The target is a DUF4176 domain-containing protein from Olsenella, or possibly one domain of it: MGIGTTYLPIGSVVELKGGERPLMVAAVMARDGNSGRLWDYMGYPYPEGRRDVASDYFFDGDMIESLLHLGYFNDETMAFQSFLAEQEGEYRRQRKESRGEDRS

The starting binder is this nanobody: QVQLVESGGGLVQPGGRLRLSCAASGFTSPILLMQWYRQSPGTERELVAAIIIKYGSTDYGDSVKGRFTISRDNAKTTVYLEMNSLKPEDTATYYCSAKSGNTQYWGRGTQVTVSS

Co-folded model of the target and the binder:
Amino acid sequence: MGIGTTYLPIGSVVELKGGERPLMVAAVMARDGNSGRLWDYMGYPYPEGRRDVASDYFFDGDMIESLLHLGYFNDETMAFQSFLAEQEGEYRRQRKESRGEDRS
Amino acid sequence: QVQLVESGGGLVQPGGRLRLSCAASGFTSPILLMQWYRQSPGTERELVAAIIIKYGSTDYGDSVKGRFTISRDNAKTTVYLEMNSLKPEDTATYYCSAKSGNTQYWGRGTQVTVSS
């Protein structure tokens, strides 16, 4: 049995653990400009989308409770997933640094 | 421990049918999505079918639309791939995959061979 990481396509709609409303995934490997922290995803409230910067919700994949809709998936999506897989190691390192959570 | 166990592969003649099963066990977080992929030697892995576990919504690769059907059992721990009107180009190793939390899990695969 193999194990890996994949990212939901943009346009996917999710519910987060303890969240009040669905979010539409709008970016992956995203930096929050206010804190400088990196997150697996950024999403907008569904259905109204981005109304202002307060609408930007950052979250990691393990915070997702359920998937409501899988985003559009084609050959370009597959190619992007391959690119993200190549970036995964460096992204994880930078994410830890961005959060100051590397306390071995 | 997480397990994905495929079964149902085999040798079949063109025009025949097969039903693959993938049993999921050991997951401690919700399974969001289950998929079937296939791969022939010398090719890249290809998405065959996907199902959103909570709602049962499905999607298919273009080459199998209208011939293959993905479904799940009532307990939402087993998914199936009904393969009809099989062609030689469907010959591949078929892999079950599940996304849970931040992790994509892969089964060991089951061989499907379509040959005269």
């Amino acid at each position: 049995m193999g194990i890996g990481t994949t990212y939901l396509p943009i346009g996917s709609v999710v519910e987060l653990k303890g969240g009040e409303r669905p979010l539409m995934v709008a970016a992956v490997m995203a930096r929050d400009g206010n804190s400088g922290r990196l997150w697996d995803y950024m999403g907008y409230p569904y259905p109204e989308g981005r109304r202002d910067v307060a609408s930007d919700y950052f979250f990691d994949g393990d915070m997702i409770e359920s998937l409501l809709h899988l985003g559009y998936f084609n050959d370009e999506t597959m190619a992007f997933q391959s690119f993200l897989a190549e970036q995964e190691g460096e992204y994880r390192r930078q994410r830890k640094e961005s959060r100051g959570e590397d306390r071995s | 421990q997480v397990q994905l166990v495929e079964s149902g592969g085999g040798l079949v003649q063109p025009g025949g049918r097969l039903r693959l099963s993938c049993a999921a066990s050991g997951f401690t977080s919700p399974i969001l999505l289950m998929q079937w992929y296939r791969q022939s030697p010398g090719t890249e892995r290809e998405l065959v079918a996907a199902i959103i576990i909570k709602y049962g919504s499905t999607d298919y690769g273009d080459s199998v639309k209208g011939r293959f059907t993905i479904s799940r059992d009532n307990a939402k721990t087993t998914v199936y791939l009904e393969m009809n009107s099989l062609k030689p180009e469907d010959t591949a190793t078929y892999y079950c995959s599940a996304k849970s939390g931040n992790t994509q899990y892969w089964g060991r695969g089951t061989q499907v061979t379509v040959s005269s």

The site brings together the target's N-terminal stretch, M1 to L8, and a segment from G61 to L70, with D40 and Y41 also taking part. The binder's CDR3 and neighbouring framework run along the N-terminal stretch, while CDR1 and CDR2 meet the strand around L67. Numbering is sequential along each chain and follows no antibody scheme. Every structure and every effect on binding here comes from prediction rather than laboratory measurement.

## Mutant 1: K54L

Modelling K54L suggests far poorer binding to the target. In the starting design, this CDR2 lysine only grazes target S66, and with leucine the binder finds no reliable placement. So faint a contact does not explain the loss, though target E15 is nearby and may favor a positive charge.

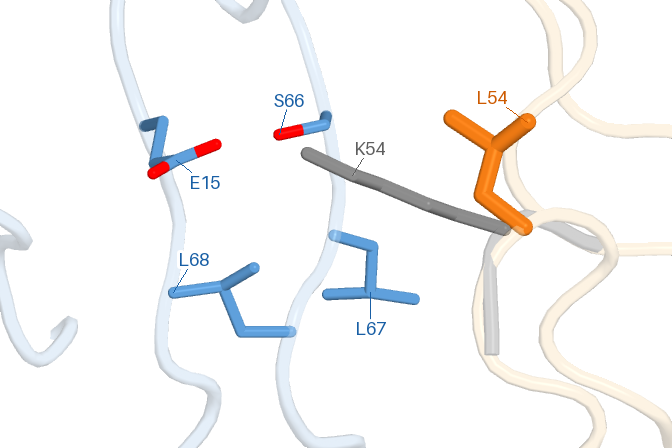
K54L is laid onto the earlier design's pose, with the old side chain gray, the new one orange, and target E15, S66, L67 and L68 blue. The close-ups each come from a single predicted structure, whose polar contacts are dashed; only those that persist from model to model count as bonds in the text.

## Mutant 2: Y105W

Computationally, the binder carrying Y105W binds comparably to the running best. The CDR3 tyrosine rests against target M1 and I3, and tryptophan does the same. Either aromatic ring seems able to cover these hydrophobic side chains, and tyrosine stays.

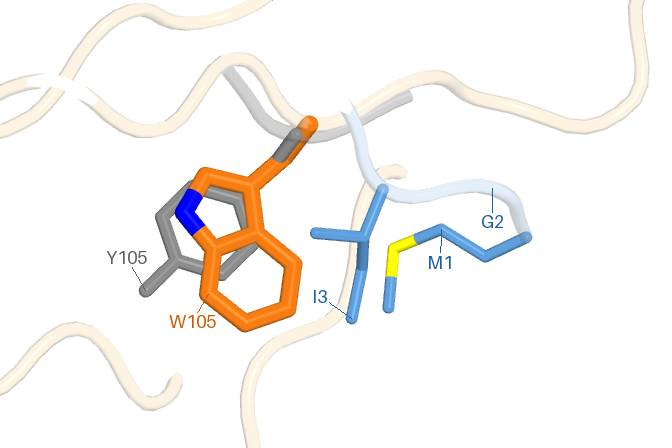
Y105W is shown with target M1, G2 and I3.

## Mutant 3: P30M

P30M is predicted to leave the binder about as potent at binding as the running best. Proline, in CDR1, has no consistent contact, whereas methionine reaches target S66. Touching a small polar residue apparently offers a hydrophobic chain little, and proline is retained.

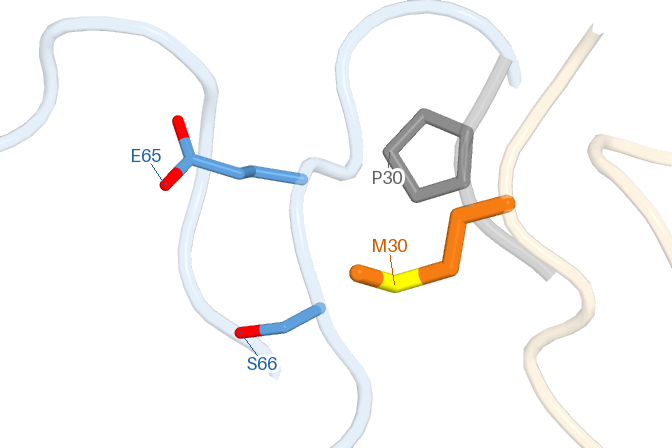
P30M is shown with target E65 and S66.

## Mutant 4: G101R

The G101R variant is predicted to lose much of its affinity for the target. This CDR3 glycine just brushes target G61, and with arginine no convincing complex emerges. A long, charged side chain may be too much to accommodate here, so we keep the starting design.

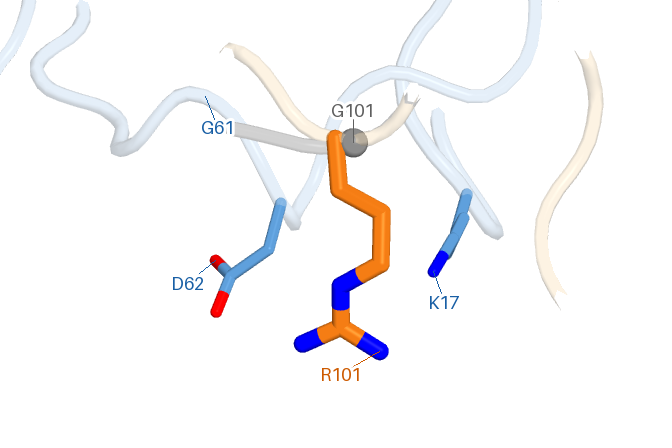
G101R is laid onto the earlier design's pose beside target K17, G61 and D62.

## Mutant 5: Y55T

Next is Y55T, whose computed binding is stronger than that of the running best. Both tyrosine and threonine at this CDR2 position lie against target L68, and binder P30 now gains contact with target E65. Perhaps the compact threonine preserves the local packing while letting the neighbouring loop settle closer. This mutant becomes the running best.

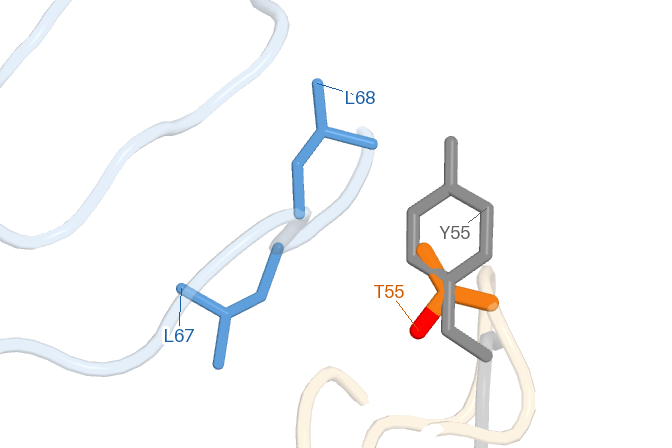
Y55T is shown with target L67 and L68.

## Mutant 6: I52W

Modelling I52W suggests much poorer binding. Isoleucine, in CDR2, sits against target L67 and H69, but the tryptophan mutant cannot be placed on the target with confidence. The likely reason is that a broad, rigid ring overfills a space suited to a branched aliphatic chain. Isoleucine stays.

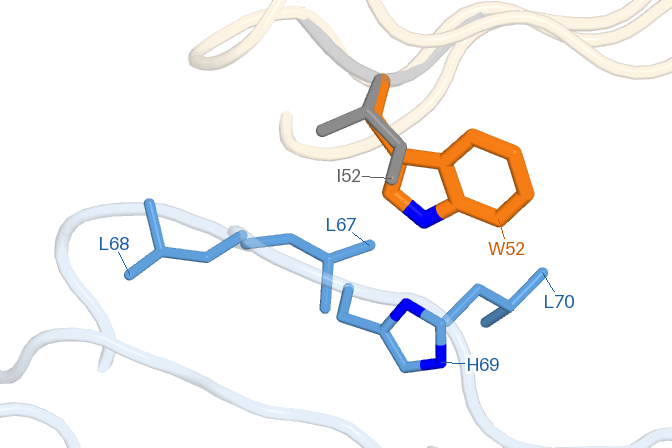
I52W is laid onto the earlier design's pose beside target L67, L68, H69 and L70.

## Mutant 7: G101S

Computationally, the binder carrying G101S compares favorably with the running best. Where glycine only skims target G61, serine forms a hydrogen bond to the backbone of target D62. Taken with arginine, this suggests room for a small polar group but not a long one. G101S joins Y55T in the running best.

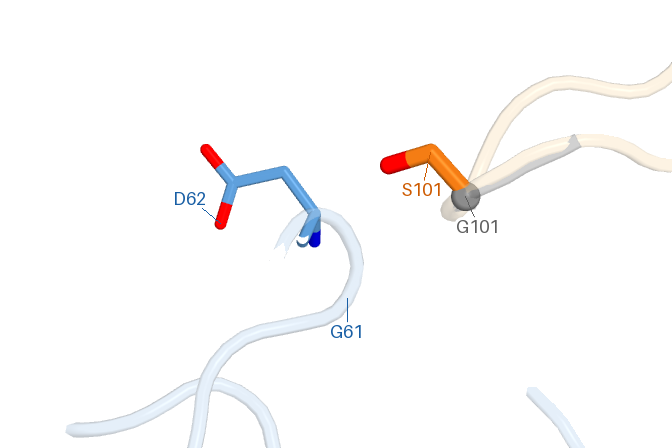
G101S is shown with target G61 and D62.

## Mutant 8: L32H

L32H is expected to make the binder less potent at binding than the running best. This CDR1 leucine nestles against target I64, S66 and L67, and histidine keeps I64 and L67 but loses S66. A flat, polar ring probably suits this largely hydrophobic patch less well, and leucine is kept.

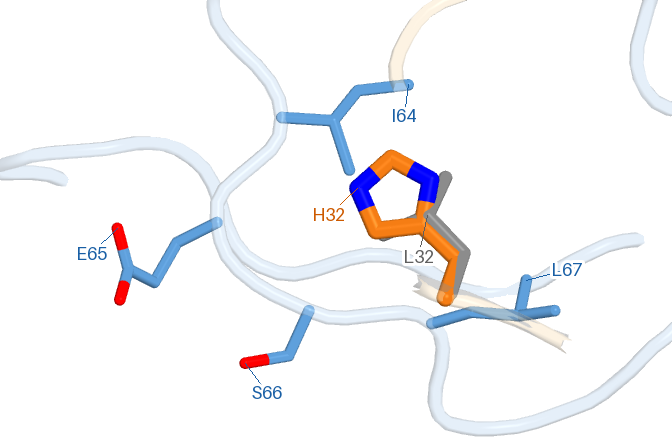
L32H is shown with target I64, E65, S66 and L67.

## Mutant 9: L32G

The L32G variant is predicted to lose a great deal of affinity. Of leucine's contacts, only a faint one with target L67 remains. Binder L33 gains contact with target L67 and L70, and binder Y37 with target M78, but binder P30, K99 and N102 lose target E65, T6 and Y7, respectively. Removing the side chain seems to shift the whole interface, so leucine stays.

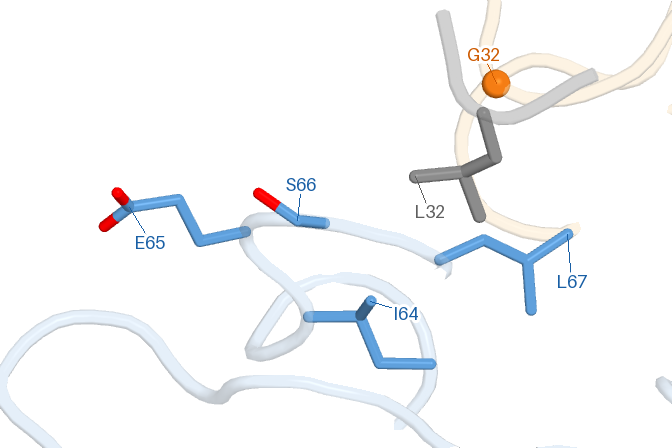
L32G is shown with target I64, E65, S66 and L67.

## Mutant 10: N102S

For N102S, predicted binding is far weaker than that of the running best. This CDR3 asparagine makes a backbone-to-backbone hydrogen bond with target T6, lies against target Y7 and Y41, and hydrogen-bonds to target D40 and Y41. Serine leaves only glancing contacts.

Binder L33 and L47 pick up hydrophobic contacts, while binder P30 loses target E65. An amide can both donate and accept hydrogen bonds, and the shorter serine probably cannot span the same partners. Asparagine is retained.

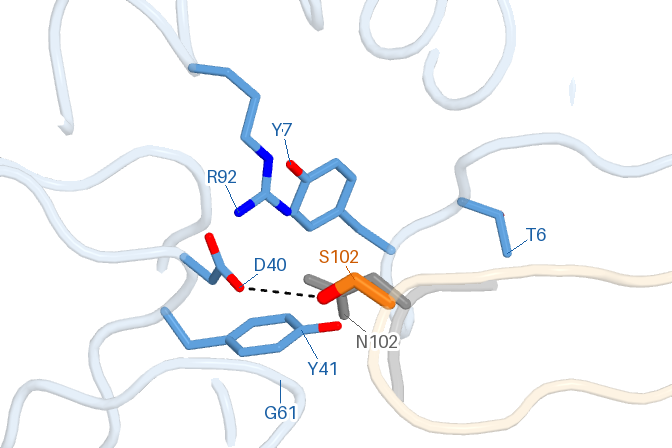
N102S is shown with target T6, Y7, D40, Y41, G61 and R92.

## Mutant 11: L32Y

Modelling L32Y suggests poorer binding. Tyrosine keeps leucine's contacts with target I64, S66 and L67 and adds target L8, while binder L33 and S101 gain contact with target L67 and D62. However, binder K99 loses target L8, and binder N102 loses both its contact with target Y7 and its hydrogen bond to target Y41. The larger ring may be crowding CDR3, and we stay with leucine.

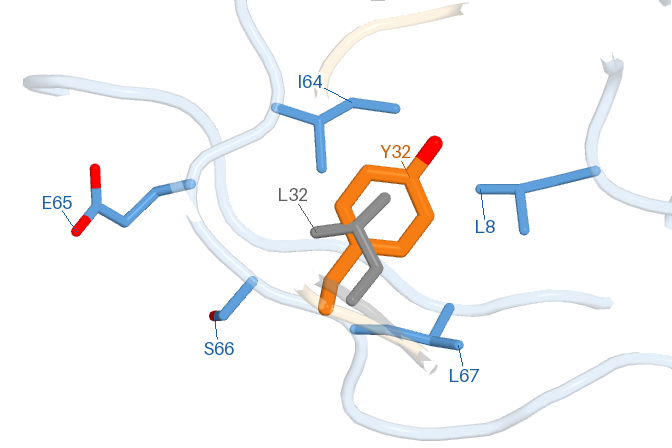
L32Y is shown with target L8, I64, E65, S66 and L67.

## Mutant 12: Y105S

Computationally, the binder carrying Y105S compares unfavorably with the running best. Tyrosine covers target I3, whereas serine scarcely reaches target G2 and I3. Since tryptophan is tolerated, this position appears to need a broad nonpolar face, and tyrosine remains.

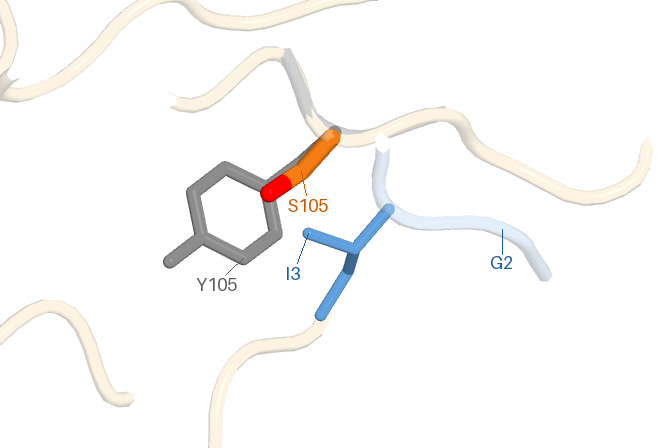
Y105S is shown with target G2 and I3.

## Mutant 13: L33F

L33F is predicted to render the binder less potent at binding. In the running best, this CDR1 leucine only lightly touches target L67 and L70. Phenylalanine presses against both, but binder K99 loses contact with target T6. The rigid ring may gain its packing at the expense of fit elsewhere, and it is not kept.

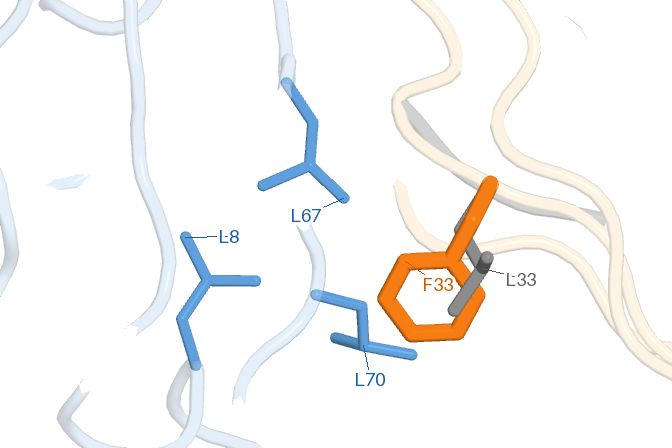
L33F is shown with target L8, L67 and L70.

## Mutant 14: L33M

The L33M variant is expected to keep roughly the affinity of the running best. Methionine also makes firmer contact with target L67 and L70 than leucine does. Its flexible chain may fit more easily than a ring, but the added contact brings no predicted gain, so leucine stays.

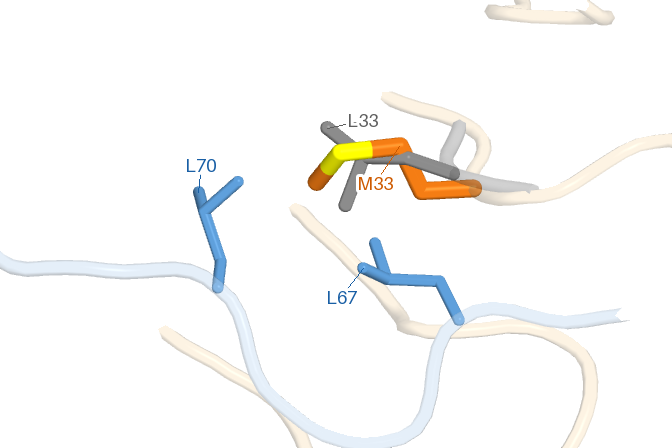
L33M is shown with target L67 and L70.

## Mutant 15: K99I

With K99I, computed binding is stronger than that of the running best. The CDR3 lysine hydrogen-bonds to the backbone of target T6 and touches target T6 and L8. Isoleucine keeps only the packing against T6, and binder S101 loses its hydrogen bond to target D62.

These losses do not explain the gain. Possibly isoleucine avoids the cost of partly burying a charge, or its beta branch steadies the backbone. K99I joins Y55T and G101S in the running best.

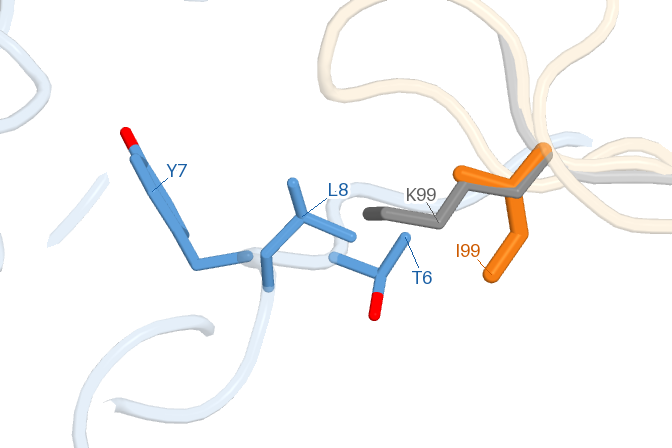
K99I is shown with target T6, Y7 and L8.

## Mutant 16: L33F alongside I99

Modelling L33F on this new background suggests poorer binding. Leucine now contacts target L67, and phenylalanine adds target L70 with no evident loss elsewhere. The contacts do not account for the result, but seeing it with either residue at binder position 99 points to the ring itself. Leucine is kept.

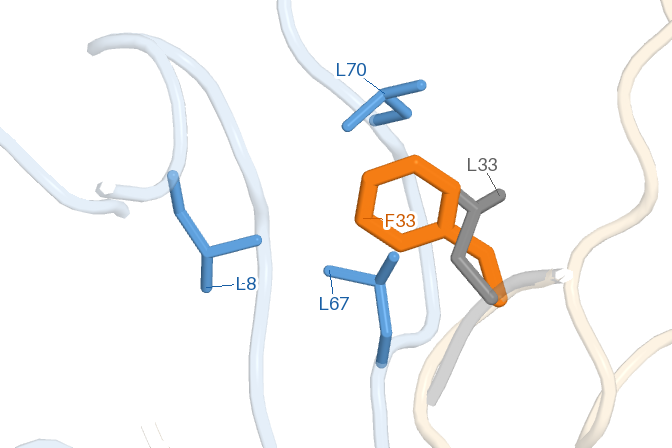
L33F is shown with target L8, L67 and L70.

## Mutant 17: N102Y

Computationally, the binder carrying N102Y binds far less well than the running best. The backbone hydrogen bond with target T6 survives, but tyrosine lies against target G61 and D62, giving up the packing with target Y7 and Y41 and the hydrogen bonds to target D40 and Y41. Binder S101 regains its bond to the target D62 backbone, which is apparently not enough. As with serine, losing the amide's network is the likely cost, and asparagine stays.

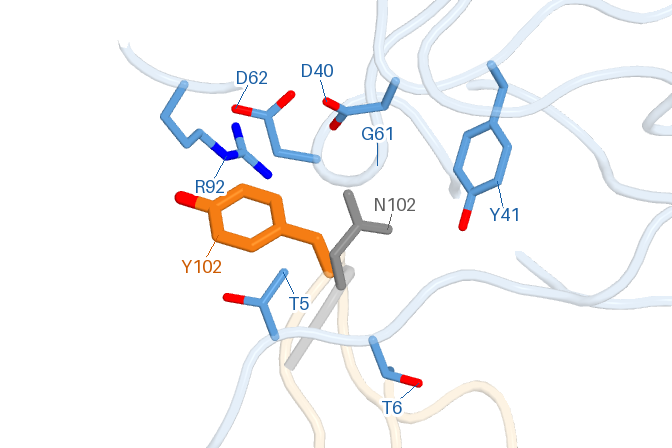
N102Y is shown with target T5, T6, D40, Y41, G61, D62 and R92.

## What this target wants

The best design overall carries Y55T, G101S and K99I, has a confidently modelled interface, and is predicted to bind far better than the start: QVQLVESGGGLVQPGGRLRLSCAASGFTSPILLMQWYRQSPGTERELVAAIIIKTGSTDYGDSVKGRFTISRDNAKTTVYLEMNSLKPEDTATYYCSAISSNTQYWGRGTQVTVSS

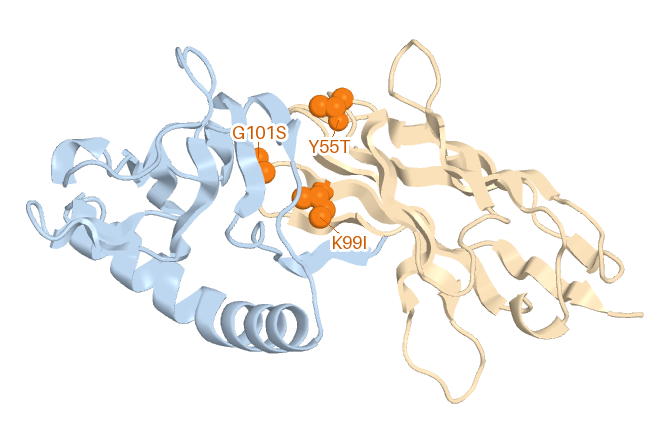
The whole final complex is shown with the target pale blue, the binder pale orange, and the side chains that differ from the start as orange spheres.

The predictions favor a binder that pairs backbone to backbone with the target's N-terminal stretch: binder N102, Q104 and W106 meet target T6, G4 and G2, respectively. Binder position 102 needs the asparagine amide for target D40 and Y41, judging by the replacements tried. Around it, the preferences are isoleucine over lysine at 99, a small serine at 101, and an aromatic ring at 105 to cover target I3.

Along the target's I64 to L70 stretch, the predictions favor moderately sized aliphatic side chains on the binder: leucine at 32, leucine or methionine at 33, and isoleucine at 52. Threonine is preferred to tyrosine at 55. Binder K54 forms a salt bridge with target E15 in the final model, which may be why leucine substitutes so poorly.

The changes to avoid in the binder are rings at 32, 33, 52 and 102, arginine at 101, loss of the lysine at 54, and shrinking 32, 102 or 105. Added contact alone is a poor guide, and the predictions favor side chains that fit while leaving the network around binder N102 intact.